Antibody Fv design against Eubacterium acyl carrier protein

The starting design is an antibody Fv modelled against a largely helical face of acyl carrier protein from Eubacterium. All structures and binding outcomes here are computed predictions, not measurements.

Target: MRNDIVEILCDINPLLDPDDEDMSIAEFLESKQLMELIARLEDHFDIDIPYDDRNEDNFYSVDTIIELLERLQ

Starting design: VH: EVQLVQSGAEVKKPGSSVKVSCKASGYTFTKYIISWVRQAPGQGLEWMGEISPRSGRTYYAQKFQGRVTITADESTSTAYMELSSLRSEDTAVYYCARSQRYYPEYDYWGQGTLVTVSS VL: NFMLTQPHSVSESPGKTVTISCTRSSGKISSDYVQWYQQRPGSAPTTVIYRDSERPSGVPDRFSGSIDSSSNSASLTISGLKTEDEADYYCQSYEFSDPPTVFGGGTKLTVL

Predicted starting complex, target first:
């Protein structure tokens, strides 16, 4: 799971450091890039990410994204 | 070829309910969102709500919360919109539209269903 | 939440160029993709522009979309106007984390 998320993130934005816990992924990515991230996560993991879950707390780090995906599975 | 085919026109009395169907074909039904958009005579487009057929999750515009119910049946590739407590201002053409899962780009629309609410 | 404001109507002669504006009330127009739909009388809407400036297959290249960050607006431009372009045009956008989708109020294009 982690490696797949990191690959997706780095493909969307090569400047993103997935190990930087001081950087919010949701704040670093442009809105269009966040939409692409949602698209790829939903397709790869065969899940729906509801609008209420599309927030900075859930998209702060790779770890919070993993927690979100595990809850939605 | 992607198609969305809706049920026929309806004439309803105030206080009743209407249920419009939208049968999808030509694509994998669970891969896309179905949204419902209405248009009163001479007016613009008004988003009502959506469903993900994969999960059954729905989301409704605040204006319609409590009156609208959107459902989907995977086995028949059909979405439904039910609007209750009808009023004359609910007279409109009701469209289903297919959207991308991640951003609402409506690439295919049903033909529309006229619902007339009259006493 | 935001609104998309369009002119109520525009008109121009065949062969000329028209631009229909779509102004976003809050947040940046550039943050989220803008779509444009054409609706002829008695018909369902059809996409003429998606993702700010992309044309679906079958839409003539005289239809173009653009974003102007300084006025916080999107524009649909139709060059070489034909009488068949007479229709209602709607812009549409969204927010990443907060539905619903937002439609502009629509613009009636008359080709005189």
């Amino acid at each position: 799971m982690r490696n797949d998320i990191v690959e997706i993130l780095c493909d969307i934005n090569p400047l993103l450091d997935p190990d930087d816990e001081d950087m919010s992924i949701a704040e670093f990515l442009e809105s269009k890039q966040l939409m692409e991230l949602i698209a790829r996560l939903e397709d790869h993991f065969d899940i729906d990410i509801p609008y209420d879950d599309r927030n900075e707390d859930n998209f702060y780090s790779v770890d919070t994204i993993i927690e979100l995906l595990e809850r939605l599975q | 070829e992607v198609q969305l085919v809706q049920s026929g026109a309806e004439v309803k009395k105030p206080g009743s309910s209407v249920k419009v169907s939208c049968k999808a074909s030509g694509y994998t039904f669970t891969k896309y969102i179905i949204s419902w958009v209405r248009q009163a005579p001479g007016q613009g487009l008004e988003w009502m709500g959506e469903i993900s057929p994969r999960s059954g999750r729905t989301y409704y515009a605040q204006k319609f919360q409590g009156r609208v119910t959107i459902t989907a049946d995977e086995s028949t590739s059909t979405a439904y919109m039910e609007l209750s407590s009808l009023r004359s201002e609910d007279t409109a053409v009701y469209y289903c539209a297919r959207s991308q899962r991640y951003y609402p780009e409506y690439d295919y629309w049903g033909q529309g269903t006229l619902v007339t609410v009259s006493s | 939440n935001f609104m998309l404001t369009q002119p109520h109507s525009v008109s121009e002669s065949p062969g000329k160029t028209v631009t229909i504006s779509c102004t976003r009330s809050s947040g940046k127009i550039s943050s989220d993709y803008v779509q444009w739909y054409q609706q002829r009388p008695g018909s369902a809407p059809t996409t003429v522009i998606y993702r700010d400036s992309e044309r679906p297959s079958g839409v003539p290249d005289r239809f173009s979309g653009s974003i102007d960050s300084s006025s916080n607006s999107a524009s649909l431009t139709i060059s070489g106007l034909k009488t068949e372009d007479e229709a209602d045009y709607y812009c549409q956008s969204y927010e990443f984390s907060d539905p619903p989708t937002v439609f502009g109020g629509g613009t009636k294009l008359t080709v005189l």

Numbering is sequential along each chain. CDR-H2 covers a target loop: VH Arg54 forms salt bridges with target Asp46 and Asp48, and VH Ser52 and Ser55 hydrogen-bond to Asp48. VH Glu50, VH Tyr59 and VL Pro99 gather around target Tyr51. In CDR-H3, VH Arg101 pairs with target Glu42 and Asp48, while VH Tyr102 and Tyr103 lie along a helix. VL meets the start of that helix, with VL Tyr33 and Asp52 at target Lys32, and VL Phe96 against target Leu34, Met35, Ile38 and Arg54.

Round 1. Changing VL serine 30 to glutamine leaves the ranking about level with the starting design. Both residues hydrogen-bond to target Lys32 through their backbone, so the longer side chain appears to add nothing. The starting design remains the running best.

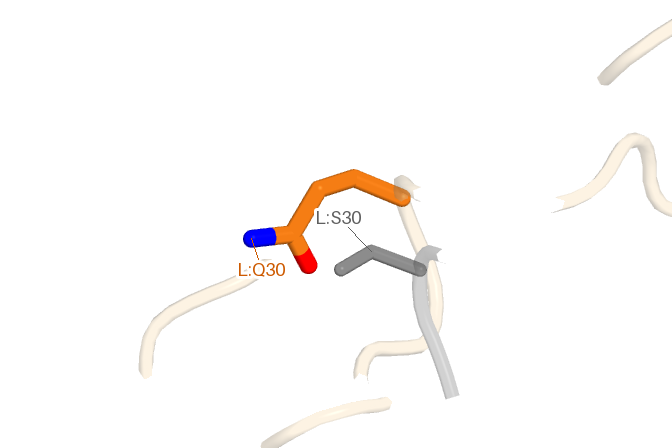
VL serine 30 to glutamine, with the old side chain gray and the new one orange; target residues, blue in the close-ups, are too distant to appear here. Dashes in these pictures mark polar contacts in a single prediction; the text counts only contacts that most of the models share.

Round 2. VH tyrosine 102 to isoleucine, together with VL tyrosine 33 to glutamine, gives a poorer predicted binder and is dropped. VH Tyr102 had rested against target Ala39 and Glu42 and hydrogen-bonded to Asp43, while VL Tyr33 lay against target Lys32. The new complex cannot be placed reliably, so its contacts offer no explanation, and either replacement could be responsible.

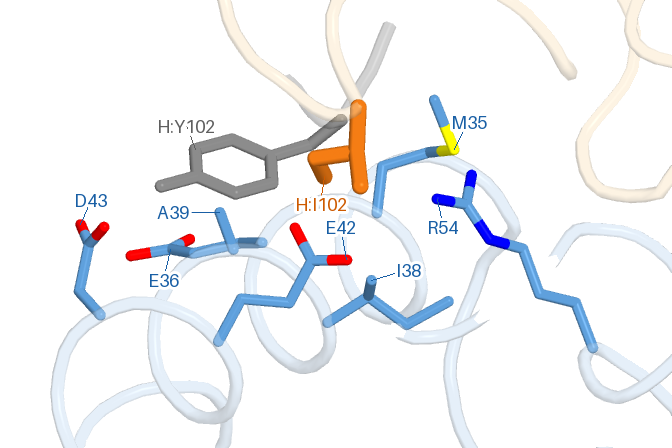
VH tyrosine 102 to isoleucine, near target Met35, Ala39, Glu42 and Asp43.

Round 3. VL serine 97 to lysine has a neutral predicted effect and is not kept. The serine only grazes target Tyr51 and Arg54, and the lysine only grazes Arg54, suggesting that this CDR-L3 position is peripheral in this design.

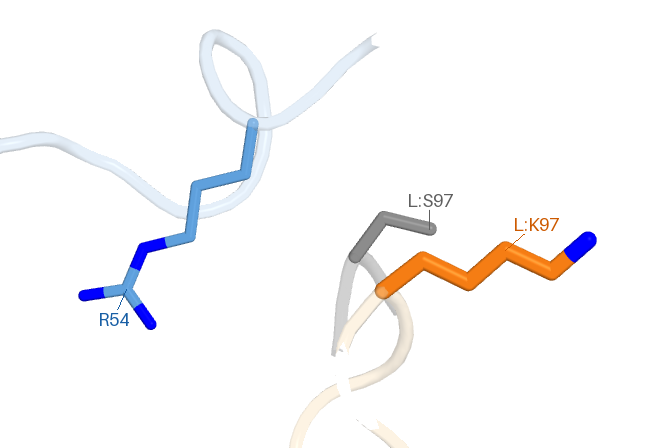
VL serine 97 to lysine, beside target Arg54.

Round 4. With VH arginine 57 to serine, the design ranks about the same, and the arginine stays. Packing against target Pro50 gives way to a faint contact with Asp48, and VL Pro100 takes over from VL Pro99 against target Tyr51. The Pro50 contact seems dispensable, or else this shift offsets its loss.

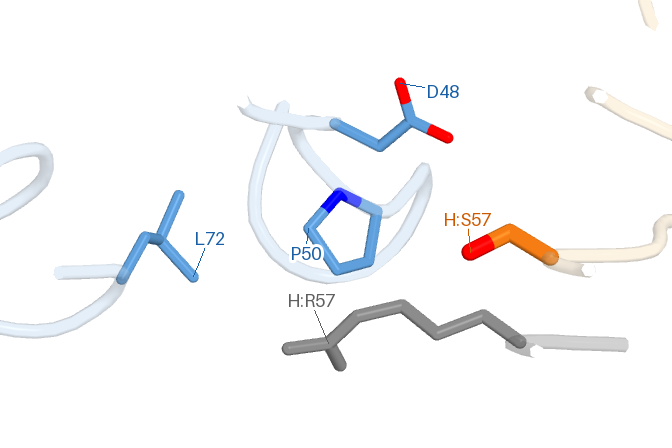
VH arginine 57 to serine, with target Asp48, Pro50 and Leu72.

Round 5. VL serine 30 to threonine is expected to leave affinity essentially unchanged and is set aside. The backbone hydrogen bond to target Lys32 survives the added methyl group.

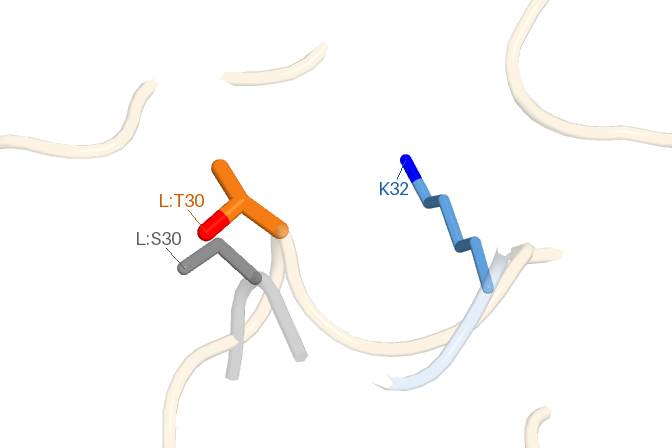
VL serine 30 to threonine, beside target Lys32.

Round 6. VL serine 30 to aspartate also ranks level, so the running best stands. An acid might be expected to pair with target Lys32, but only the backbone bond appears. Four residues behave alike here, which fits a contact that does not use the side chain.

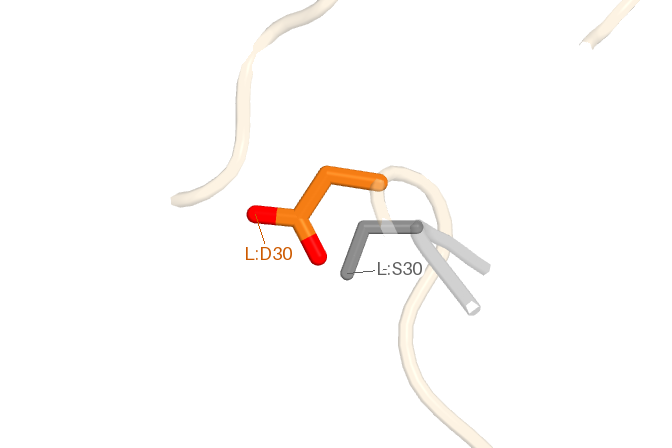
VL serine 30 to aspartate, with no target residue near enough to draw.

Round 7. VH serine 55 to arginine and VH tyrosine 59 to phenylalanine together rank worse and are discarded. The pair removes the hydroxyl that bonds to target Asp48 and alters the ring lying against target Tyr51. No dependable binding geometry emerges, so the cause remains open.

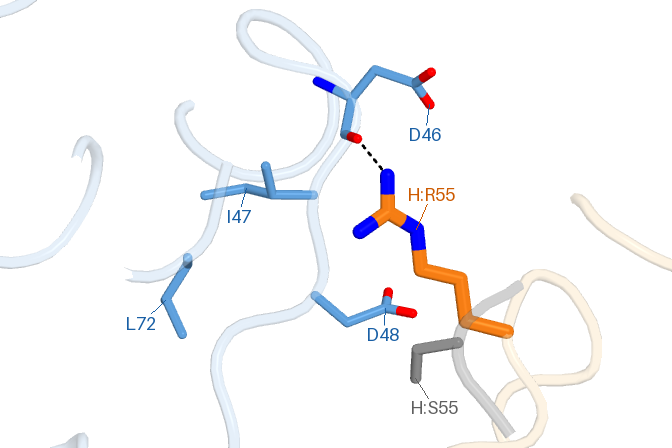
VH serine 55 to arginine, with target Asp46, Ile47, Asp48 and Leu72.

Round 8. After VH arginine 54 to asparagine and VH tyrosine 103 to valine, the modelled interaction is about as strong as before. VH Asn54 merely brushes the target loop, giving up both salt bridges and a hydrogen bond to the Ile47 backbone. VH Val103 loses the packing on target Met35, and VH Arg101 loses its bridge to target Asp48. The contacts do not explain why this costs so little, although exposed salt bridges often gain little over contact with water. Neither replacement is kept.

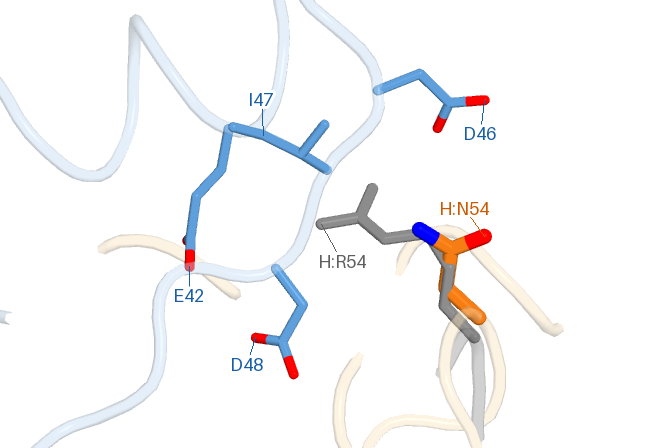
VH arginine 54 to asparagine, with target Glu42, Asp46, Ile47 and Asp48.

Round 9. VH tyrosine 102 to valine ranks far better and becomes the running best. The hydrogen bond to target Asp43 goes, but valine keeps the packing on Ala39 and Glu42 and adds Met35 and Ile38. VH Tyr103 also gains a hydrogen bond to target Glu36. A compact, branched side chain probably settles onto this nonpolar helix face more closely than a long ring can. The similar isoleucine in round 2 may have been undone by its extra carbon or by the accompanying VL replacement.

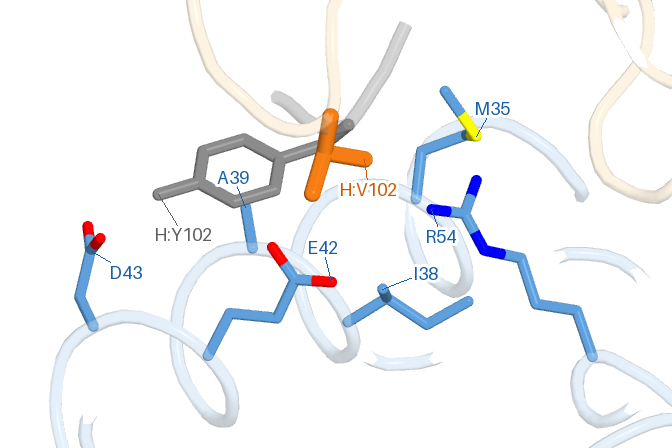
VH tyrosine 102 to valine, with target Met35, Ile38, Ala39, Glu42 and Asp43.

Round 10. VH tyrosine 59 to arginine with VH arginine 101 to lysine is expected to reduce affinity greatly, and both are dropped. In the running best, VH Tyr59 lies against target Tyr51 and hydrogen-bonds to its backbone; arginine keeps only the packing. VH Lys101 trades the salt bridges to target Glu42 and Asp48 for a bond to the Ile47 backbone. VH Glu50 loses its bond to target Tyr51 and VH Arg54 its packing on target Ile47, though VL Ser31 gains a backbone bond to target Lys32. Disruption around Tyr51 is a plausible cause, but the replacements are not tested separately.

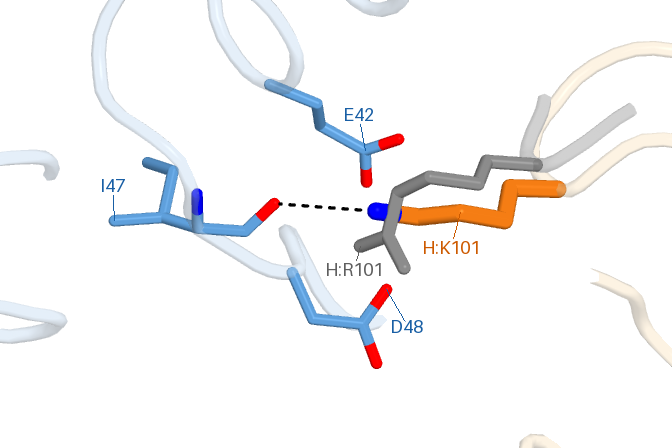
VH arginine 101 to lysine, with target Glu42, Ile47 and Asp48.

Round 11. VH tyrosine 59 to valine plus VL aspartate 52 to leucine makes a far poorer predicted binder, which is discarded. Valine still touches target Tyr51 but has no hydroxyl for its backbone, and leucine cannot form the salt bridge to target Lys32. VL Ser31 shifts its backbone bond from target Ser31 to Lys32, and VL Phe96 picks up target Phe59. Either lost side-chain bond, or both, could account for the decline.

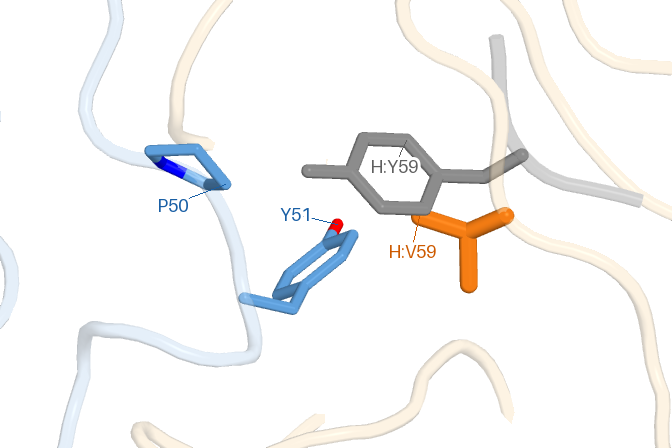
VH tyrosine 59 to valine, beside target Pro50 and Tyr51.

Round 12. For VL tyrosine 94 to valine the predicted effect is neutral, and the tyrosine stays. Valine lets go of target Met35, but VL Tyr33 now contacts that methionine, perhaps compensating. Hydrogen bonds from VH Tyr103 to target Glu36 and from VL Asp32 to target Ser31 disappear without evident cost.

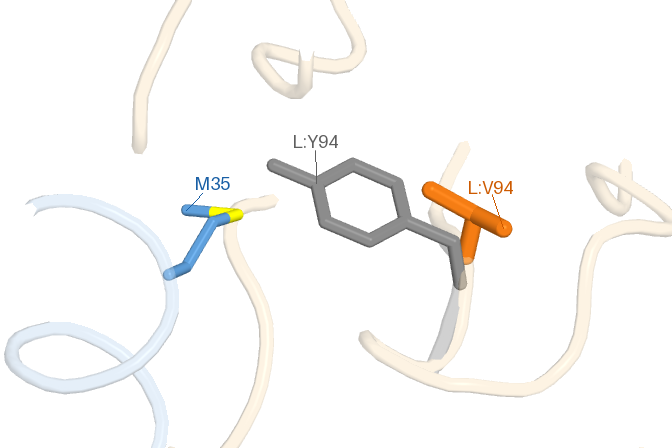
VL tyrosine 94 to valine, beside target Met35.

Round 13. VH arginine 101 to proline is expected to enhance affinity and joins VH Val102 in the running best. Proline gives up the salt bridges to target Glu42 and Asp48 and hardly reaches Glu42, while VH Ser55 gains packing on Asp48. These contacts scarcely explain the gain; proline may instead hold CDR-H3 in a suitable shape. The result also makes the lost bridges a less likely sole cause of the decline in round 10.

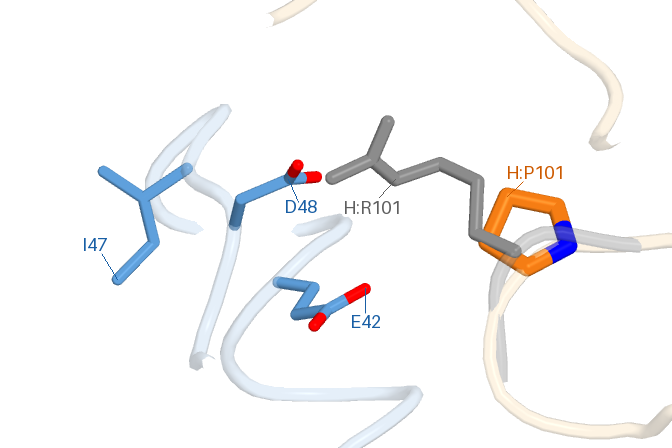
VH arginine 101 to proline, with target Glu42, Ile47 and Asp48.

Round 14. VH serine 55 to tyrosine ranks about the same and is not carried forward. The ring lies against target Ile47 and Asp48, and hydrogen bonds to Asp46 and the Ile47 backbone replace the one to Asp48. VH Arg57 gains packing on target Asp48, but VH Ser52 loses its bond to that residue, and VH Arg54 loses its polar links to target Ile47 and Asp48. Gains and losses appear to cancel.

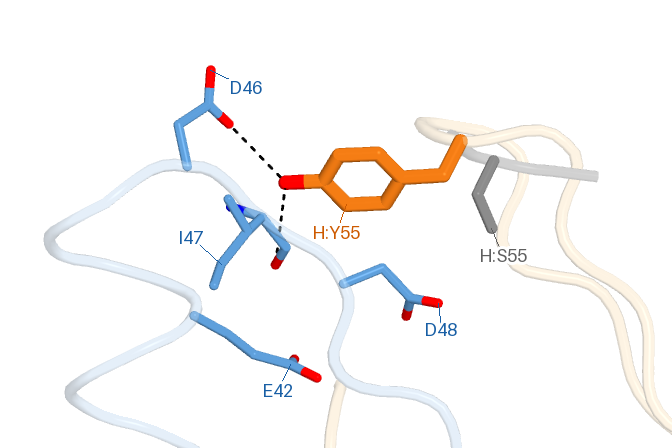
VH serine 55 to tyrosine, with target Glu42, Asp46, Ile47 and Asp48.

Round 15. On changing VH valine 102 to tyrosine, the modelled interaction gets much weaker, so valine stays. Packing across target Met35, Ile38 and Ala39 shrinks to Ala39 alone, and VL Ser97 loses a contact that it makes with target Arg54 in the running best. This single reversal supports the reading of round 9, now with proline next door.

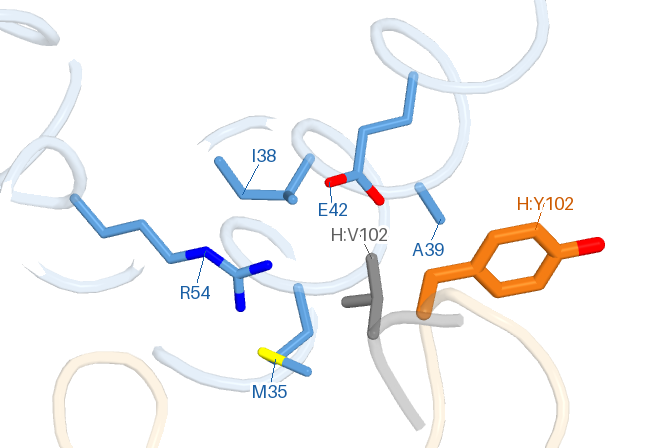
VH valine 102 to tyrosine, with target Met35, Ile38, Ala39, Glu42 and Arg54.

Round 16. VH serine 52 to histidine and VL proline 100 to aspartate have a positive predicted effect, and both are kept. Histidine loses the hydrogen bond to target Asp48 and only skims Asp48 and Tyr51, while neither residue at VL 100 holds a lasting target contact. VL Tyr33 gains packing on target Met35. However, VH Tyr59 loses its bond to the target Tyr51 backbone, VL Asp32 its bond to target Ser31, and VL Ser97 its contact with target Arg54. The contacts leave the improvement unexplained, and neither replacement can be credited alone.

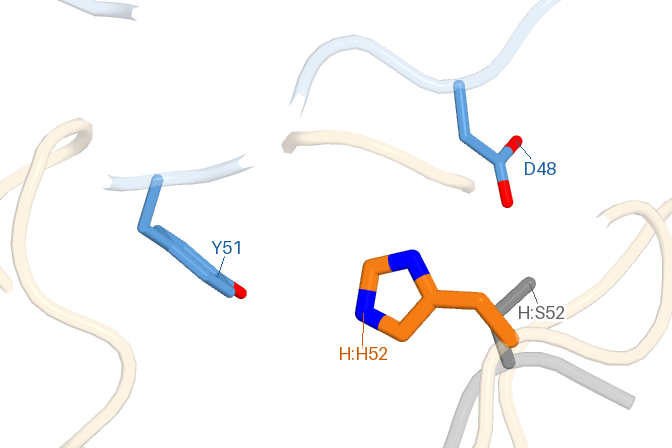
VH serine 52 to histidine, beside target Asp48 and Tyr51.

The round 16 design is the best overall. It carries VH His52, Pro101 and Val102 with VL Asp100, ranks far better than the start, and has a confidently predicted interface.

Final design: VH: EVQLVQSGAEVKKPGSSVKVSCKASGYTFTKYIISWVRQAPGQGLEWMGEIHPRSGRTYYAQKFQGRVTITADESTSTAYMELSSLRSEDTAVYYCARSQPVYPEYDYWGQGTLVTVSS VL: NFMLTQPHSVSESPGKTVTISCTRSSGKISSDYVQWYQQRPGSAPTTVIYRDSERPSGVPDRFSGSIDSSSNSASLTISGLKTEDEADYYCQSYEFSDPDTVFGGGTKLTVL

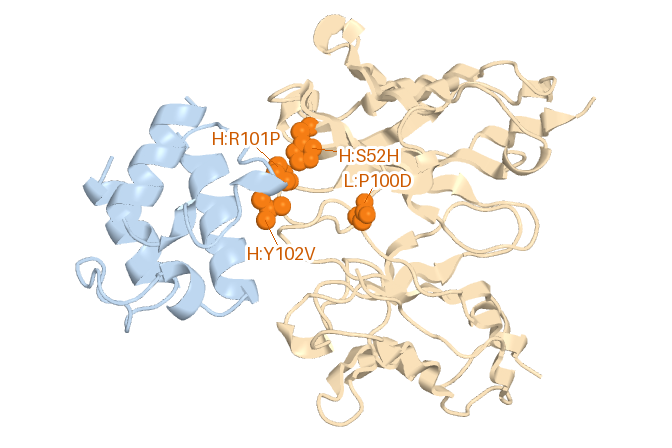
The final complex, with the target pale blue, the binder pale orange and the side chains that differ from the start as orange spheres.

The predictions favor, above all, close nonpolar packing on target Met35, Ile38 and Ala39. Valine at VH 102 supplies it, and tyrosine there is the clearest thing to avoid. Aromatic VH Tyr103 and VL Tyr33, Tyr94 and Phe96 complete the cover over Met35, although variants lacking the ring at VH 103 or VL 94 rank level. Proline is favored over arginine at VH 101, and VH His52 with VL Asp100 is favored as a pair.

The predictions also favor keeping VH Tyr59 against target Tyr51, and the acidic VL Asp52 and aromatic VL Tyr33 at target Lys32. That evidence comes only from paired replacements, and the final design does without Tyr59's hydrogen bond. The replacements tried at VL 30, VL 97 and VH 57 make little difference. Although the target is acidic, several salt bridges to Glu42, Asp46 and Asp48 can go without predicted loss, so fit against the helix appears to matter more than positive charge.